Substitutions in a minibinder against a Lysinibacillus ATPase

The target, an ATPase of the T2SS/T4P/T4SS family from Lysinibacillus: MQNFESVVERKCEQLLLKAYHFGASDLLLVPESGRYRIYFRKYDKLLQAGELPNNLAERMISFYKFSAALDISERRKPQSGSFQKAMEQDQYAFRVSTLPSVFLKESLIIL

The starting binder: PSEAERAQAIAEELVEEHGPNISAAKAELFRRYGGDESDEFLDFVFNAILVRLARQLAESGEESFFFFNEDSDFFDDDQ

The two are predicted to dock like this:
């Protein structure tokens, strides 16, 4: 139980760090049939950065929503919020947005 | 229509007009709707533009990939 939650938190942090080190201005998790795809936006280009199985992606999205004080159970309306995370010596602010998708799934956008 | 449906419809229109040009679509979004809609709504529309373009990119299959998955940090041996 603790180990799985620790894995989800670590994956969420790792993904933010990868986007940050890549220089991305936006991180997207977008549901598709059978998986979620990960995209980074840098300047005027979108790049496919990876993929996640649905179960892990949905738990990661829930963790980001929880961190941003969003309504985790609300998947039919767009939401926006923010959270701060201490990284080394600085606080970083991340804005989290959701958009409804098909089959009560949602896309997550972090900037 | 719901706020989400309105945002998706505007996003669809702008993506059809500007294709993959994110800067052009964003500029037109703010030019057309910036005086009448809230900043929050414009942000939702812009996010919808990005998601739509992301799905088009997935269909193309021709862009460079950086892989992040359950077992890897950023790059794995599949590249």
């Amino acid at each position: 139980m603790q180990n799985f939650e620790s894995v989800v938190e670590r994956k969420c942090e790792q993904l933010l760090l990868k986007a940050y080190h890549f220089g991305a201005s936006d991180l997207l998790l977008v549901p598709e049939s059978g998986r979620y795809r990960i995209y980074f936006r840098k300047y005027d280009k979108l790049l496919q950065a990876g993929e996640l199985p649905n179960n892990l992606a949905e738990r990661m999205i829930s963790f980001y929503k929880f961190s941003a004080a969003l309504d985790i159970s609300e998947r039919r309306k767009p939401q926006s919020g923010s959270f701060q995370k201490a990284m080394e010596q600085d606080q970083y602010a991340f804005r989290v947005s959701t958009l409804p998708s098909v089959f009560l799934k949602e896309s997550l956008i972090i900037l | 229509p719901s706020e989400a449906e309105r945002a998706q419809a505007i996003a669809e229109e702008l993506v059809e007009e500007h294709g993959p040009n994110i800067s052009a679509a964003k500029a037109e979004l703010f030019r057309r709707y910036g005086g009448d809609e809230s900043d929050e709504f414009l942000d939702f529309v812009f996010n919808a533009i990005l998601v739509r373009l992301a799905r088009q990119l997935a269909e193309s299959g021709e862009e460079s990939f950086f892989f992040f998955n359950e077992d890897s940090d950023f790059f794995d041996d599949d590249q």

All structures and outcomes here are computed predictions about the binding interface, not measurements.

The starting binder is the first working design. Is its A48K, L50W, L57V mutant expected to bind more strongly or more weakly?

Prediction: Far more weakly. On binder helix 3, A48 grazes target L99, L50 lies lightly against D26, L28, R41 and L46, and L57 rests on Y39, L46 and L47. Lysine and tryptophan may crowd this face, but the mutant cannot be placed reliably on the target, so the cause is uncertain.

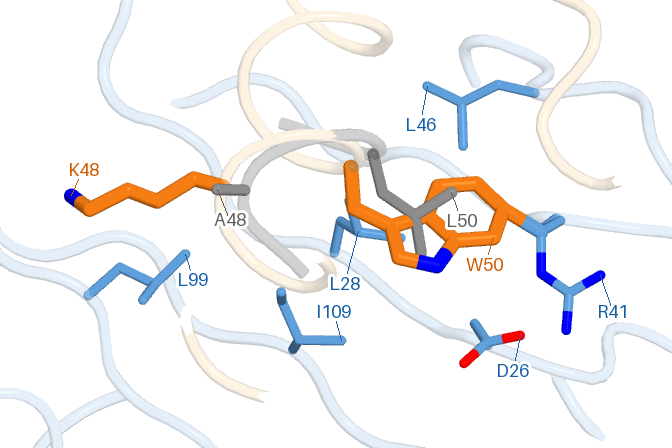
L50W and A48K near target D26, L28, R41 and L99, with old side chains gray, new ones orange and target residues blue. These views use one predicted model apiece and draw its polar contacts as dashes; the text counts only contacts that most of the models share.

Is the L50A, R55Y, F68Y mutant better, worse or the same for binding?

Prediction: Worse. Alanine at 50 no longer reaches target D26 or R41, and tyrosine at 55 loses the hydrogen bond to target S101. In a binder loop, Y68 adds a hydrogen bond to target K11 but gives up backbone pairing with A49 and E51. The losses may outweigh that gain.

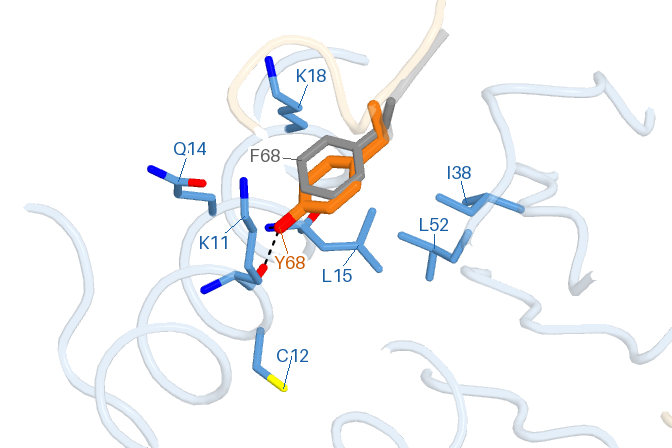
F68Y among target K11, Q14, L15, K18, I38 and L52.

Is N47D, S72A, D73E likely to gain or lose affinity?

Prediction: Likely neither. On binder helix 3, D47 keeps the hydrogen bond to target S97 and adds a salt bridge with R95. The helix 4 substitutions remove only glancing contacts. Binder F68 and E70 lose hydrogen bonds to the target, perhaps offsetting the new bridge.

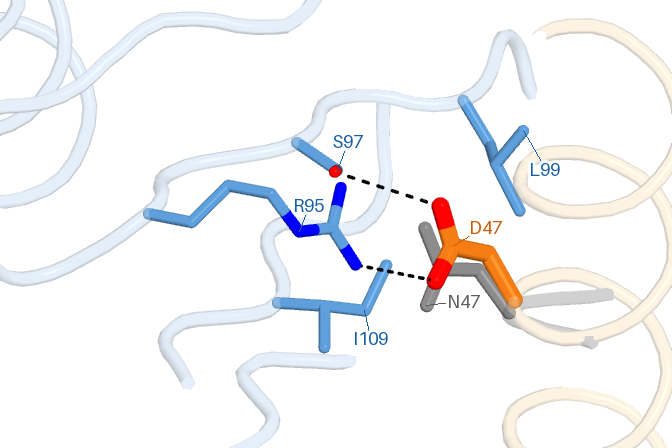
N47D beside target R95, S97, L99 and I109.

Which describes A54L, F67Y, E70S: a stronger binder than the working design, or a weaker one?

Prediction: A much weaker one. Binder A54 sits close enough to target Y39 to hydrogen-bond through its backbone. With leucine that bond disappears, the binder shifts, and its V51 and R55 leave target V30, suggesting too little room. The loop substitutions also lose hydrogen bonds, to target A49 and K11, and may share the blame.

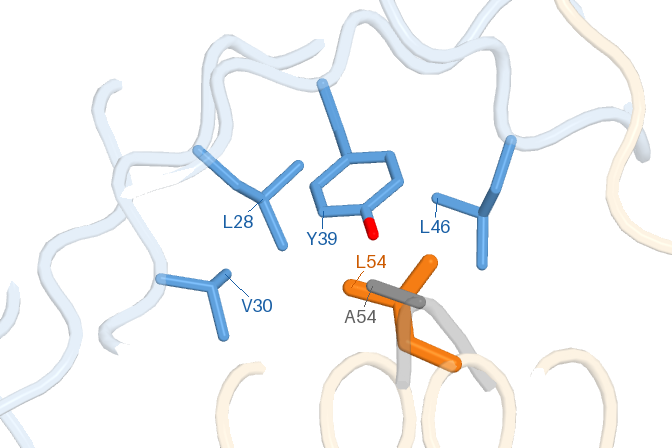
A54L near target L28, V30, Y39 and L46.

Does F65Y, E70K, D73S bind better, worse or the same?

Prediction: About the same. On the binder's strand, Y65 only brushes target Q48, while K70 and S73 make no lasting contact. Binder F74 replaces F68 against target L15 and I38, so one aromatic ring seems able to stand in for another.

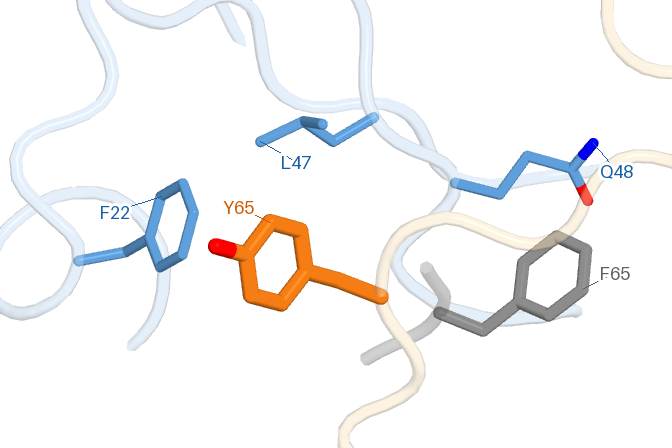
F65Y near target F22, L47 and Q48.

Should D43E, F65T, E70N gain or lose affinity?

Prediction: Affinity probably holds. The longer E43, on binder helix 3, keeps the salt bridge with target R95 and reaches S97. T65 lies against target Q48 as phenylalanine did, while N70 loses the hydrogen bond to K11. These small trades appear to balance.

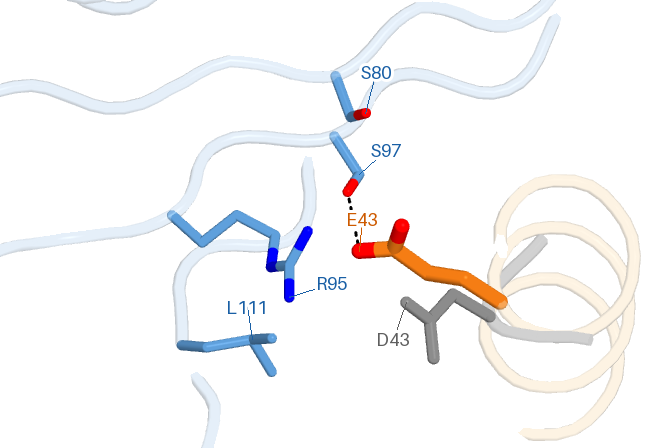
D43E beside target S80, R95 and S97.

Is S23N, N47V, L53W a stronger binder or a weaker one?

Prediction: A weaker one. On binder helix 2, N23 loses serine's hydrogen bonds to target D44. V47 touches target L99 and I109 but cannot hydrogen-bond to S97. W53 packs against target L46, yet added nonpolar contact apparently does not repay the lost polar pairings.

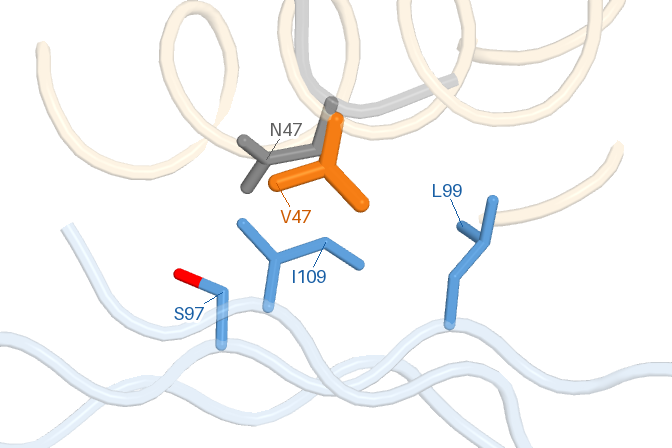
N47V beside target S97, L99 and I109.

Is L50M, S64Q, F66Y better, worse or the same?

Prediction: About the same. Flexible M50 settles against target D26. On the binder's strand, Q64 packs on target Q48, and Y66 trades F22 and A49 for G50 and a hydrogen bond to Q48. Binder L57 and F68 lose some packing, so contact seems to move more than grow.

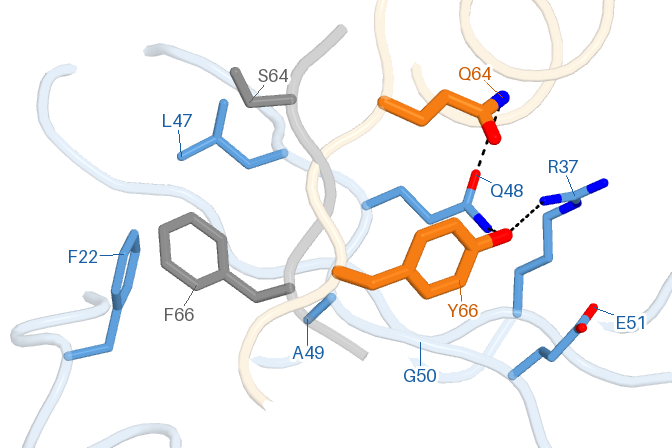
F66Y and S64Q near target F22, L47, Q48 and G50.

Is A7V, D43R, F65Y likely to gain or lose affinity?

Prediction: Likely to gain, and this mutant becomes the working design. Y65 now packs against target F22 and L47 and pairs its backbone with Q48. V7, on binder helix 1, just reaches target L99. R43 replaces a salt bridge with packing against the like-charged target R95, so charge does not explain the gain. Strand pairing might, although F65Y did not produce it with its earlier partners.

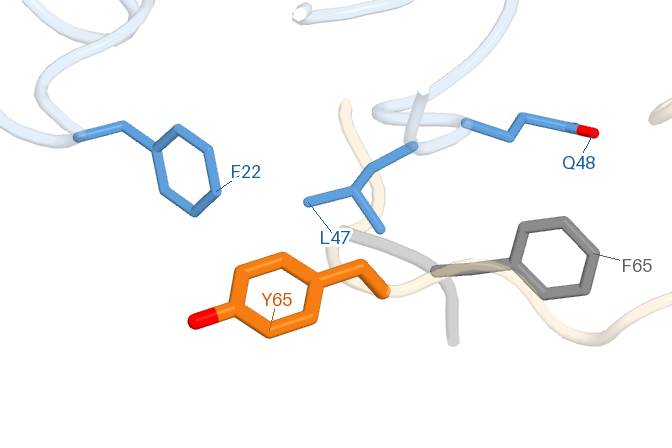
F65Y beside target F22, L47 and Q48.

Is K26R, S64E, F66V stronger or weaker than this new working design?

Prediction: Stronger, and it becomes the working design in turn. The binder shifts, and both E64 and V66 pair their backbones with target Q48. E64 forms a salt bridge with target K45, while V66, a branched residue well suited to strands, packs on F22, L47 and A49. Binder E63 gains a salt bridge with target R37 and a hydrogen bond to Y39. On helix 2, R26 avoids lysine's close approach to the like-charged target R41. Any of these may contribute.

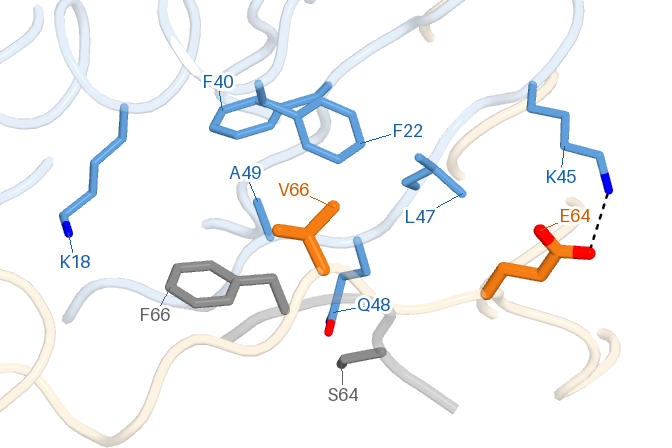
F66V and S64E near target F22, K45, L47, Q48 and A49.

Does S2T, L53I, R55I bind better, worse or the same?

Prediction: About the same. Binder position 2 stays clear of the target. I55 gives up hydrogen bonds to target P31 and S101 but still covers V30, and I53 leans more firmly on L46. Nonpolar packing may compensate at this part of helix 3.

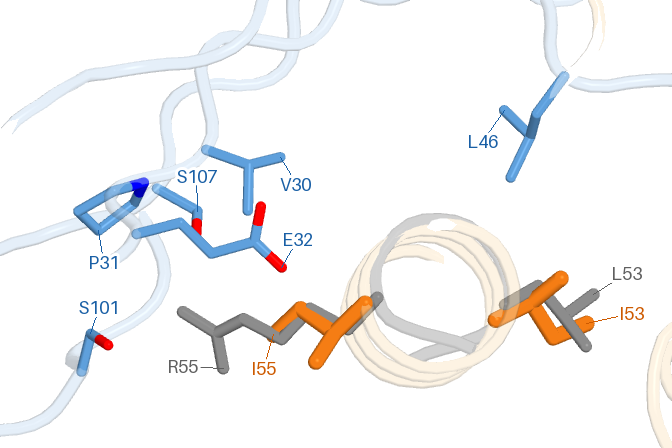
R55I and L53I near target V30, P31, L46 and S101.

Would R43D, Y65F, V66F gain or lose affinity?

Prediction: It would likely lose affinity. D43 restores the salt bridge with target R95, but F65 only skims Q48. F66 lies on target G50, without valine's backbone pairing or its packing on F22, L47 and A49. The strand's fit seems to matter more than the recovered bridge.

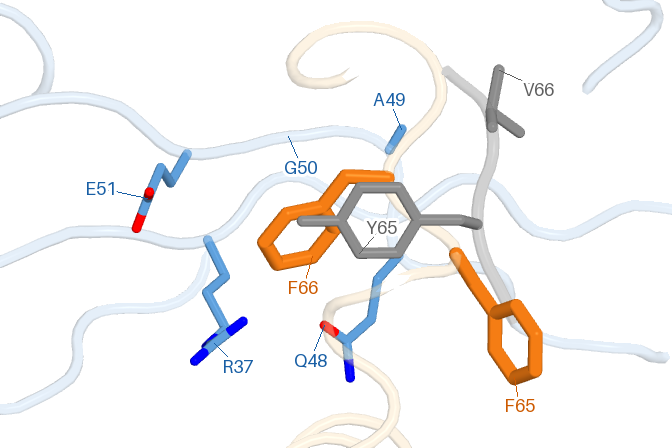
V66F and Y65F near target Q48, A49 and G50, with the old binder laid onto the new pose.

Which describes L53V, R55I, V66Y: stronger or weaker?

Prediction: Neither; it binds about equally. Y66 keeps the backbone pairing with target Q48 and packs on F22, F40 and L47, so a ring can fit here with the strand still paired. I55 again retains target V30 without arginine's hydrogen bonds, and V53 rests on L46.

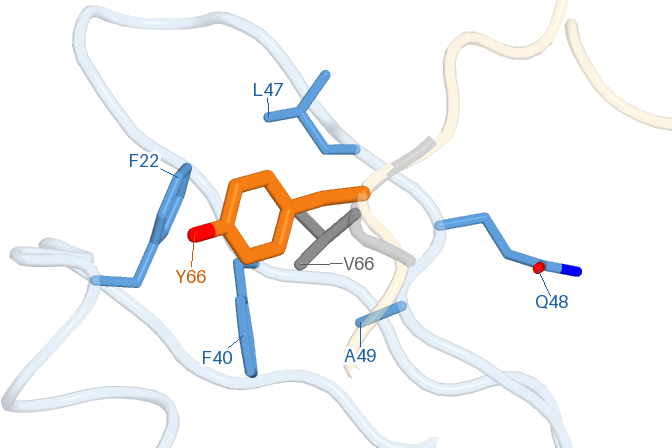
V66Y among target F22, F40, L47, Q48 and A49.

Is A54P, E64N, Y65E better, worse or the same?

Prediction: Much worse. Proline tends to distort a helix, and P54 loses the backbone hydrogen bond to target Y39. The binder moves, and N64 and E65 lose hold of the target, including the K45 salt bridge and Q48 pairing. Damage to the helix, the strand or both could be responsible.

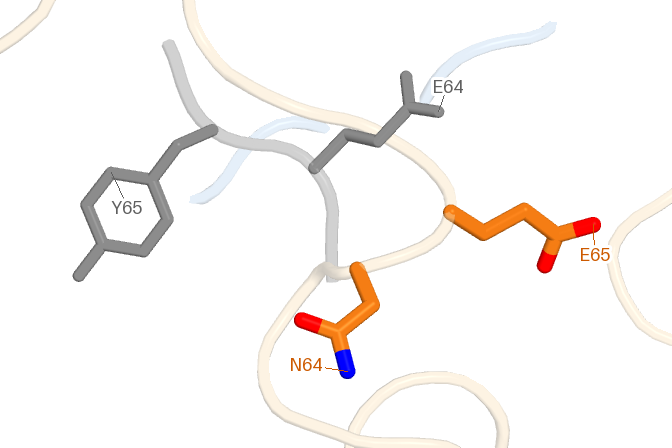
E64N and Y65E, with the old binder laid onto the new pose and no target residue close enough to draw.

Is F46D, E64V, F74Q likely to gain or lose affinity?

Prediction: Likely to lose a great deal. Polar replacements remove the binder's rings from target R41 (position 46) and from L15 and K18 (position 74). V64 touches target Q48 but has neither the backbone pairing nor the K45 salt bridge. The binder shifts, plausibly because separate anchors fail together.

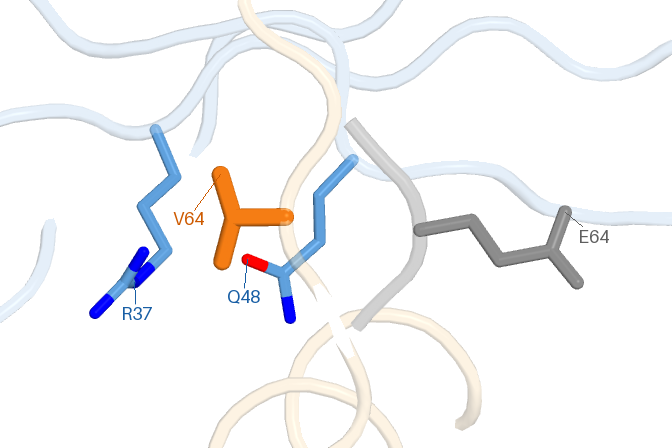
E64V near target R37 and Q48, with the old binder laid onto the new pose.

Is I22R, A54K, E63Q a stronger binder or a weaker one?

Prediction: A far weaker one. On binder helix 2, R22 hydrogen-bonds to target D44 but leaves R41 and approaches the like-charged K45. K54 abandons target Y39 for the backbone of L46, and neutral Q63 loses R37 and Y39. The binder is displaced, perhaps by added bulk and a more positive charge facing basic target residues.

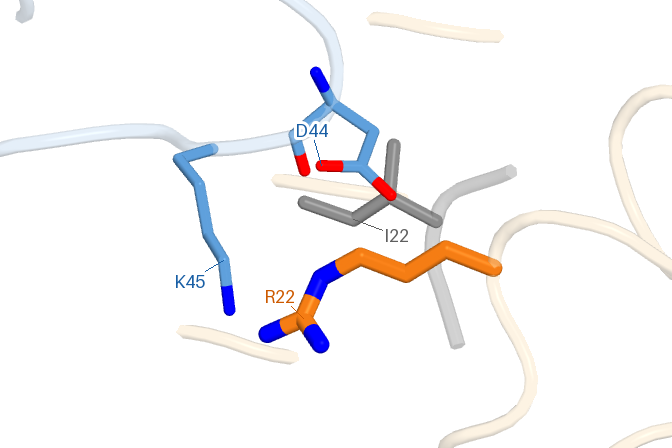
I22R beside target D44 and K45, with the old binder laid onto the new pose.

The best design overall carries A7V, K26R, D43R, S64E, F65Y and F66V. It is predicted to bind better than the start, with a confidently modelled interface: PSEAERVQAIAEELVEEHGPNISAARAELFRRYGGDESDEFLRFVFNAILVRLARQLAESGEEEYVFFNEDSDFFDDDQ

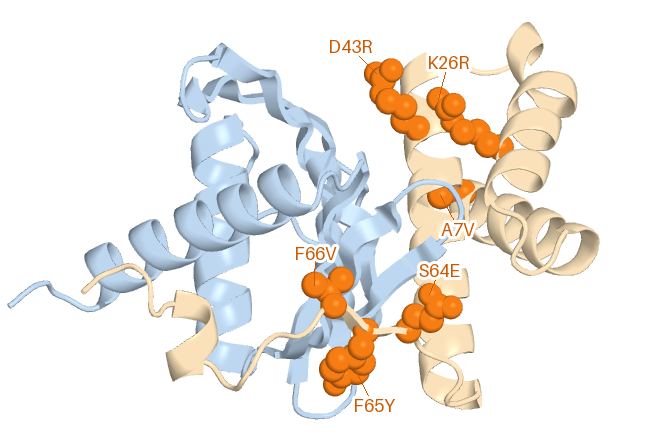
The final complex, with the target pale blue, the binder pale orange and side chains that differ from the start as orange spheres.

What does this target want from a binder? Since substitutions came in groups, preferences at single positions are inferences. The predictions favor a binder strand paired with target Q48, with acidic residues at 63 and 64 facing R37 and K45, and valine or tyrosine at 66 against F22 and L47.

Along binder helix 3, they favor asparagine or aspartate at 47 for target S97, leucine or methionine at 50, alanine at 54 against Y39, and arginine or isoleucine at 55 over V30. A salt bridge from 43 to target R95 appears dispensable. The best design also keeps binder I22 and S23 at target D44, and aromatic rings at 44, 46, 68 and 74, although F44 was never varied.

The predictions argue against bulk or proline at binder position 54, very large or very small side chains at 50, polar replacements for the rings at 46 and 74, and changes that unpair the strand.